The surface this nanobody covers on the YozE SAM-like domain-containing protein of Aerococcus christensenii consists of one face of a helix and two loops. The helix offers a glutamate and two leucines, one loop contains prolines, and the other mixes polar and aromatic side chains.

Target sequence: MVLRPFYQYVQKYRNPSAQHPTAVEELAELIYLDGDFPKSSTEFHQLSDYIELNSRYSHFVGTFDDVWKAYLNND

Starting nanobody: QVQLVESGGGLVQAGGSLRLSCAASGSTSRIAFMGWYRQAPGKQRELVAAIYRSGIINYADSVKGRFTLSRDNAKNTVYLQMNSLKPEDTAVYYCNVLVGGDYWGQGTQVTVSS

Predicted complex (target, then binder):
Amino acid sequence: MVLRPFYQYVQKYRNPSAQHPTAVEELAELIYLDGDFPKSSTEFHQLSDYIELNSRYSHFVGTFDDVWKAYLNND
Amino acid sequence: QVQLVESGGGLVQAGGSLRLSCAASGSTSRIAFMGWYRQAPGKQRELVAAIYRSGIINYADSVKGRFTLSRDNAKNTVYLQMNSLKPEDTAVYYCNVLVGGDYWGQGTQVTVSS
Repeated sequence: MVLRPFYQYVQKYRNPSAQHPTAVEELAELIYLDGDFPKSSTEFHQLSDYIELNSRYSHFVGTFDDVWKAYLNND
Repeated sequence: QVQLVESGGGLVQAGGSLRLSCAASGSTSRIAFMGWYRQAPGKQRELVAAIYRSGIINYADSVKGRFTLSRDNAKNTVYLQMNSLKPEDTAVYYCNVLVGGDYWGQGTQVTVSS
């Protein structure tokens, strides 16, 4: 089974018209707009390091971990 | 398709205050992130303060309690109130806005003399 890139997977959580976005919806939109995001990656340590080292995502580390668990279970 | 106008920089003595403003115009519906970075000579650009669409505000540890970010949604403008300024705050301050793209201002110099 071939895993889709996480960047592709996370797009399903985007909700740009939400008045009160959830943390997952905010994270998905930030990732979508991030031109430097590793868009072909399927590797947790690469993406986790990217998220943790980029201050733009500092409030979303836990949210990323939750979405990663969903990605592994539902992709 | 987004224009950013920054203002409010300058020279100030240590202990003083400045207020930066950044107004976004153009295709500005549903701004995801709006705030300020700074870059001192020979250093990497760092996040200072930003507001997310949810209203969460993120401050660098080095400025907490001294700097206050606020937003006027009607004008798509953020303000950075900078109090108790230190020489270490000397940098070029850049406005950054995520809205359909990643947009940066031209930068405004803040210089804090002792």

All structures and binding effects described here are computed, and none is measured. Numbering is sequential along each chain rather than by an antibody scheme. Each variant makes swaps in the binder and is compared with the parent, the best design so far.

In CDR1, Arg30 hydrogen-bonds to the backbone of target Pro16. In CDR2, Tyr52 lies against target Leu30 and Phe60 and bonds to the Arg56 backbone. What do R30K and Y52L do together?

Result: Predicted binding is reduced. No reliable bound arrangement emerges, so neither swap can be singled out.

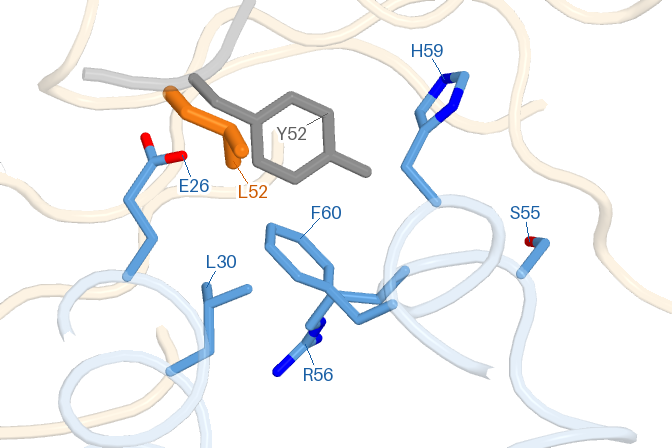
Y52L near target Leu30, Arg56 and Phe60, with the old side chain gray, the new one orange and target residues blue. Only one of the repeated predictions is pictured each time, with dashes for its possible hydrogen bonds; some don't hold up in repeat predictions, and the text doesn't count them.

What if Y52F keeps that ring, while A32L enlarges an alanine that grazes target Glu29, Leu30 and Leu33?

Result: The pair is predicted to be harmful, and the binder's placement is uncertain. Either the missing hydroxyl or crowding at the helix could be responsible.

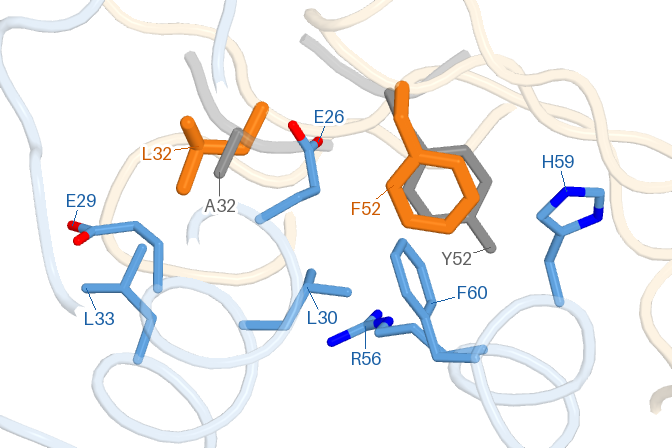
Y52F and A32L near target Leu30, Leu33 and Arg56.

Asn58 in CDR2 hydrogen-bonds to target Ser58 and the Ser55 backbone, and rests on His59. How does N58I fare?

Result: Predicted affinity is much higher, and this becomes the parent. Ile58 only brushes those residues, but binder Tyr52 gains contact with target His59. Better ring packing may outweigh hydrogen bonds that water can replace.

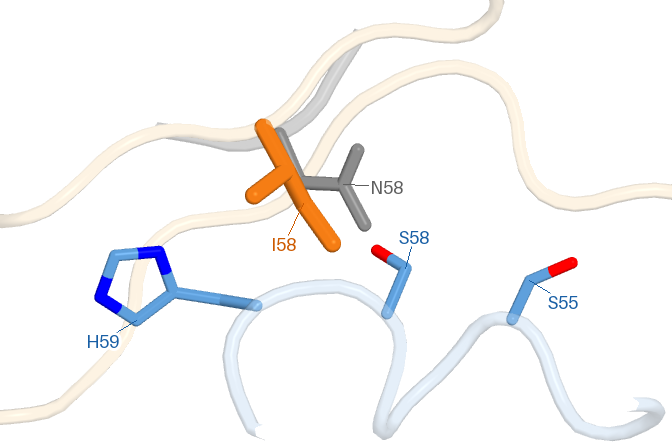
N58I beside target Ser55, Ser58 and His59.

Ile56 in CDR2 leans on target His59, and Gly101 in CDR3 skims target Leu33. What follows from I56V with G101E?

Result: Predicted binding is improved, and both swaps carry forward. Val56 keeps the histidine contact and Glu101 has no lasting partner, so the contacts leave the gain unexplained.

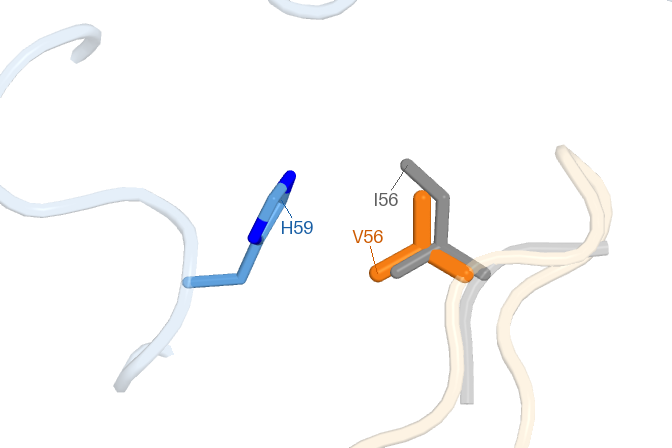
I56V beside target His59.

Arg53 in CDR2 hydrogen-bonds to the backbones of target Pro16 and Ala18. What does R53H change?

Result: Predicted affinity is much lower. His53 retains only its backbone bond to target Glu26, probably because its side chain cannot reach the loop.

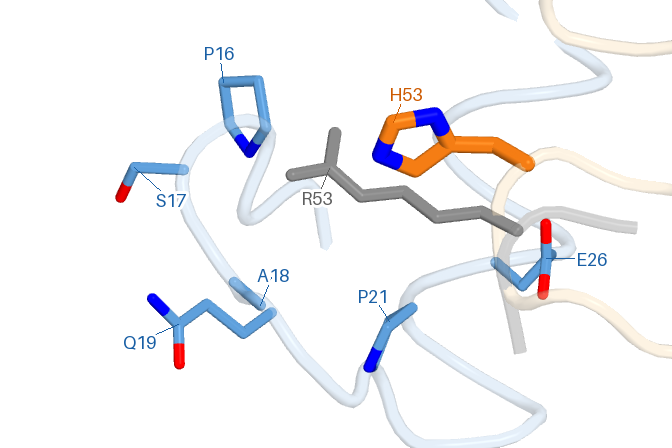
R53H near target Pro16, Ala18 and Glu26.

In CDR1, Arg30 sits against target Pro16 and Phe33 against target Arg56. What about R30G with F33Q?

Result: This is predicted to be very damaging. Gln33 touches and hydrogen-bonds to target Arg56, but Gly30 has no stable contact and binder Tyr52 leaves target His59. The added bond apparently cannot offset the losses.

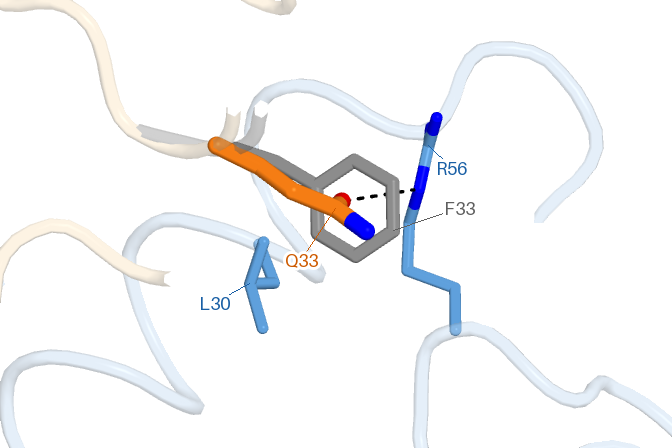
F33Q with target Leu30 and Arg56.

Suppose R53S shortens the arginine bonded to the target's proline loop, while L98E puts a charge where CDR3 meets target Leu33. What happens?

Result: Predicted binding is sharply reduced, with no dependable model of the complex. Lost reach and an acid beside a hydrophobic residue are both plausible causes.

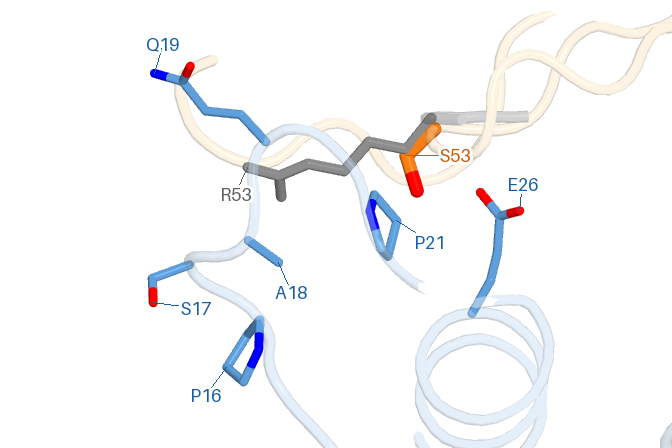
R53S overlaid on the parent's pose, near target Pro16, Ala18 and Glu26.

How about R30N and R53K, replacing both arginines that contact target Pro16?

Result: The pair is predicted to be advantageous and becomes the parent. Asn30 makes only glancing contact, while Lys53 keeps the bonds to target Pro16, Ala18 and Glu26. Long and positive, lysine seems to fill arginine's role, though the source of the gain is unclear.

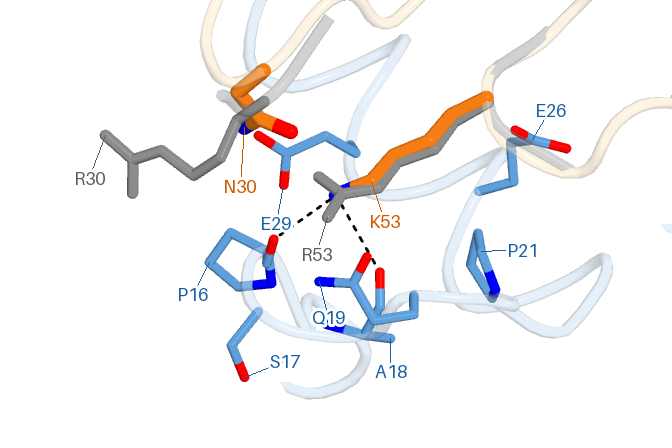
R53K and R30N near target Pro16, Ala18, Glu26 and Glu29.

Asn30 now grazes target Pro16 and Glu29, and Phe33 still meets target Arg56. What do N30K and F33K bring?

Result: Predicted affinity is far lower, and the binder cannot be placed reliably. Lys33 might repel the target's arginine, but its effect is not isolated.

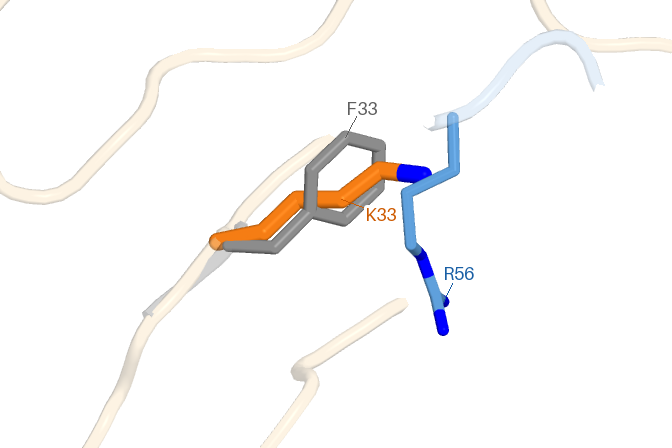
F33K overlaid on the parent's pose, beside target Arg56.

Tyr52 contacts target Glu26, Leu30, His59 and Phe60, and shares target Arg56 with Phe33. What comes of F33M with Y52Q?

Result: The swaps are predicted to be very harmful, leaving no trustworthy pose. Flexible chains may substitute poorly for two broad rings.

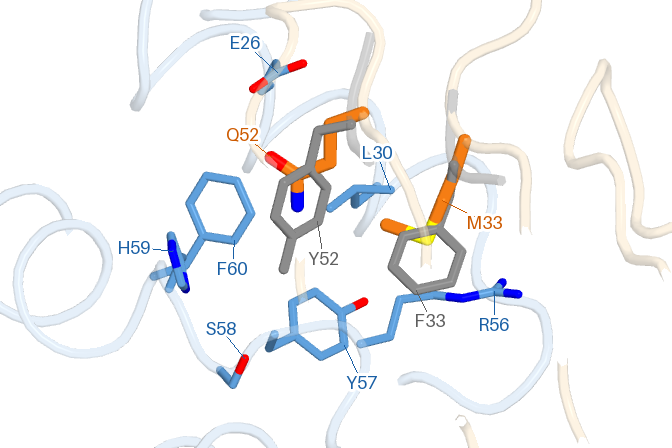
Y52Q and F33M near target Leu30, Arg56, His59 and Phe60.

What does F33N do alone, placing a small amide where the ring meets target Arg56?

Result: Predicted binding is greatly reduced. The new contacts are uncertain, but this single swap suggests that the ring's flat surface against arginine matters.

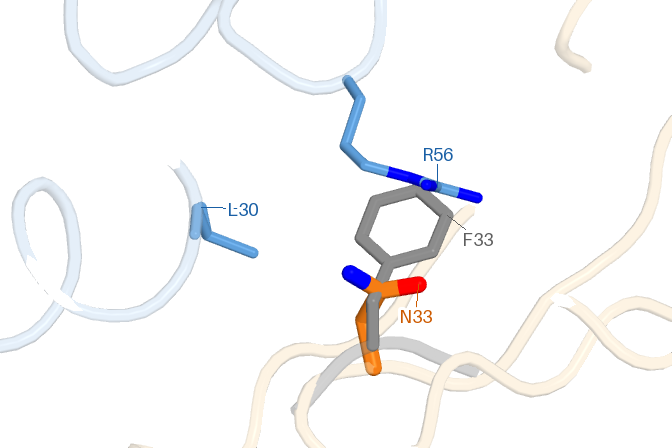
F33N overlaid on the parent's pose, near target Leu30 and Arg56.

And if F33L offers target Arg56 a leucine, while Y52Q replaces the ring lying on target Leu30 and Phe60?

Result: Predicted affinity is again much lower, without a convincing complex. Hydrophobicity at position 33 seems insufficient, at least alongside Gln52.

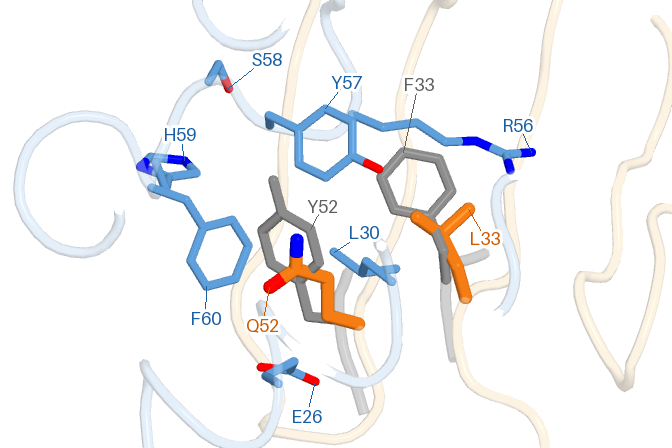
Y52Q and F33L near target Leu30, Arg56 and Phe60.

N30S alters a light contact with target Pro16, and F33P replaces the ring on target Arg56. How does this variant compare?

Result: It is predicted to be strongly damaging. Ser30 has no steady partner and Pro33 meets target Leu33. Binder Tyr37 and Leu98 gain contacts with target Arg56 and Asp34, respectively. However, binder Tyr52 loses target His59 and binder Asp102 nears target Asp36, so lost packing and charge repulsion may dominate.

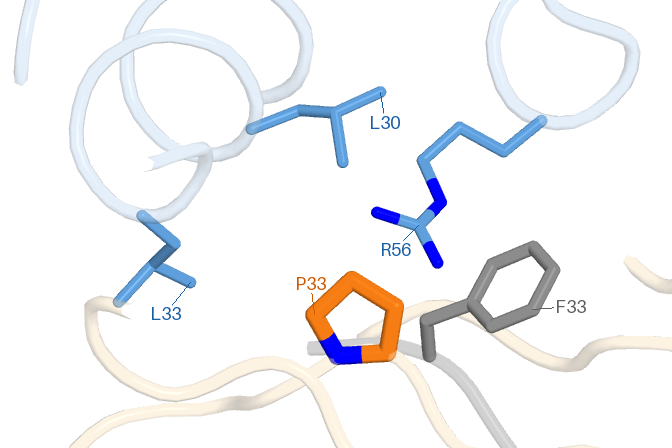
F33P with target Leu30, Leu33 and Arg56.

What if F33D presents an acid to target Arg56, while I58Y enlarges the residue skimming target Ser55, Ser58 and His59?

Result: Predicted binding is heavily reduced, and the geometry is unresolved. Any charge attraction apparently fails to make up for the lost ring, the added bulk, or both.

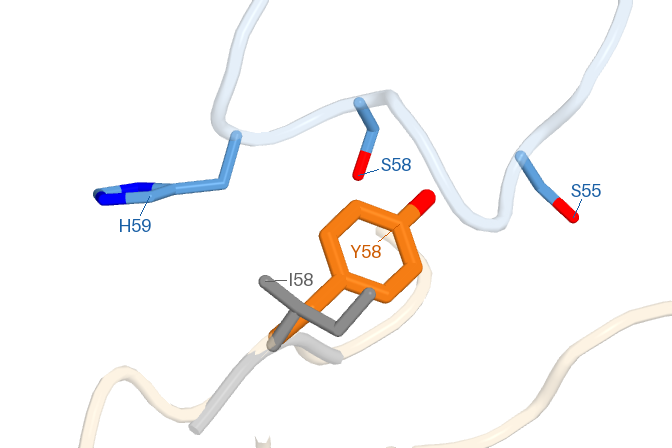
I58Y overlaid on the parent's pose, near target Ser55, Ser58 and His59.

Lys53 bonds to the target's proline loop, and Asp102 in CDR3 forms a salt bridge with target Arg56. What is the effect of K53N with D102Q?

Result: Far lower affinity is predicted, with no credible placement. Neutral amides probably sacrifice both the reach to the loop and the charge pairing.

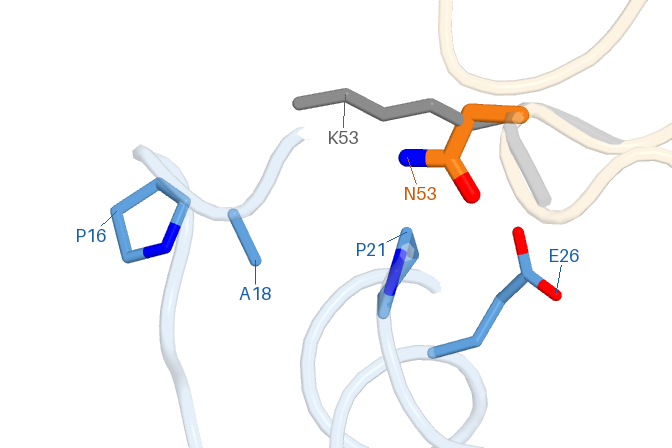
K53N overlaid on the parent's pose, near target Pro16, Ala18 and Pro21.

Ser29 in CDR1 has no consistent target contact, and Gly100 in CDR3 brushes target Leu33. Where do S29F and G100Y lead?

Result: They are predicted to be helpful and join the parent. Phe29 finds no steady partner, Tyr100 only grazes target Leu33, and binder Leu98 loses a contact with target Arg56. These contacts do not account for the gain.

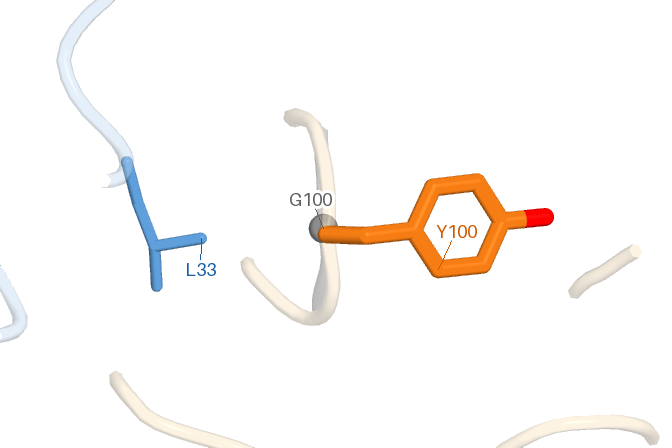
G100Y beside target Leu33.

Ala32 lightly touches the target helix, while Asp102 pairs with target Arg56. What do A32Y and D102S do?

Result: Predicted binding is much reduced. Tyr32 settles against target Glu29 and Leu33, but Ser102 hardly reaches the arginine. The salt bridge may be worth more than the new packing.

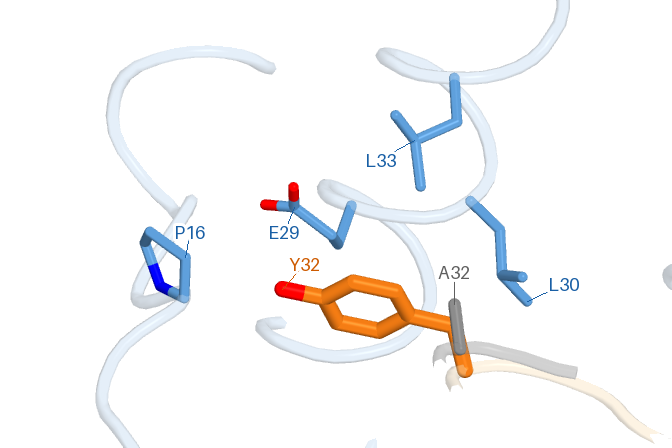
A32Y near target Glu29, Leu30 and Leu33.

Tyr52 spans the target's helix and aromatic loop, and Ser54 bonds to target Glu26 through backbone and side chain. How do Y52V and S54K fare?

Result: The combination is predicted to be severely harmful, and no firm pose emerges. Valine probably cannot fill the ring's space, and lysine may disrupt the close fit at the glutamate.

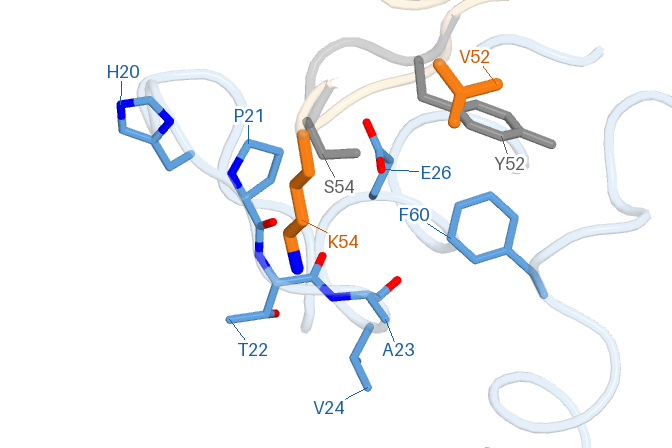
Y52V and S54K overlaid on the parent's pose, near target Glu26 and Phe60.

Asn30 skims target Pro16, and Leu98 rests on target Leu33. What happens with N30L and L98F?

Result: Predicted affinity is far lower. The binder shifts and neither new residue holds a contact. Binder Tyr52 loses target Leu30, while Lys53 loses target Ala18 and Pro21. Phe98 may be too bulky, though it is not tested alone.

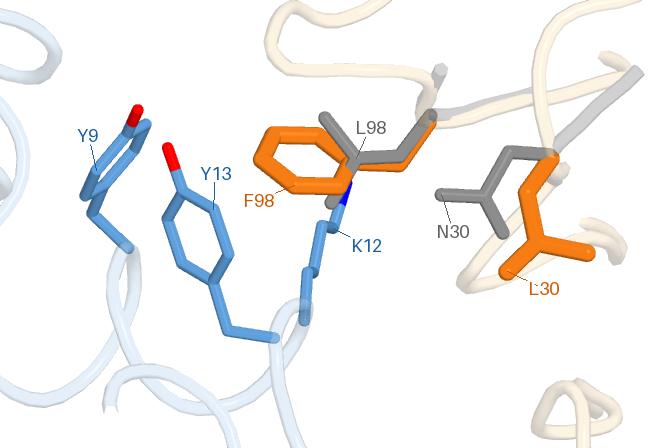
L98F and N30L with target Tyr9, Lys12 and Tyr13, the parent overlaid on the new pose.

The best design carries S29F, R30N, R53K, I56V, N58I, G100Y and G101E. Its predicted binding is greatly improved over the start, and its interface is modelled with confidence.

Final sequence: QVQLVESGGGLVQAGGSLRLSCAASGSTFNIAFMGWYRQAPGKQRELVAAIYKSGVIIYADSVKGRFTLSRDNAKNTVYLQMNSLKPEDTAVYYCNVLVYEDYWGQGTQVTVSS

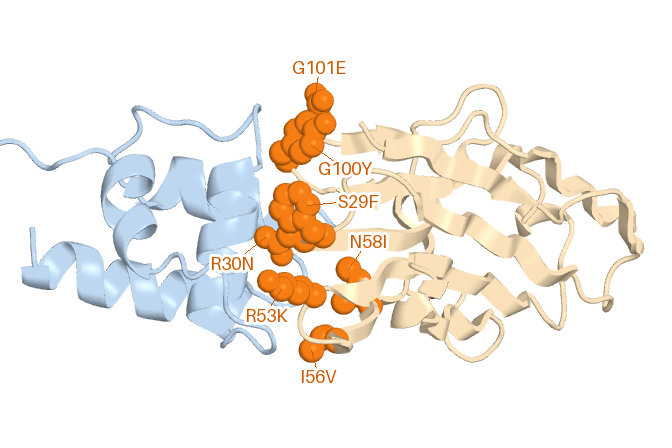
The final complex, with the target pale blue, the binder pale orange and side chains differing from the start as orange spheres.

What, then, does this target want? In CDR2, the predictions favor Tyr52 against target Glu26, Leu30, His59 and Phe60, with a hydrogen bond to the Arg56 backbone. They favor a long, positive side chain at binder position 53 to reach the backbones of target Pro16 and Ala18, with binder Ser54 holding target Glu26 and Val56 on target His59. Isoleucine rather than asparagine at binder position 58 gives the only predicted gain traceable to one swap.

Around target Arg56, the favored binder supplies the Phe33 ring, a hydrogen bond from Asn96 and the charge of Asp102. Its Leu98 covers target Leu33, and framework Leu47 meets target Ser55.

The predictions argue against replacing the binder's rings at 33 and 52 or shortening residue 53. Neutralizing 102, enlarging 32 and putting an acid or a ring at 98 also look unfavorable, although that evidence comes only from paired swaps.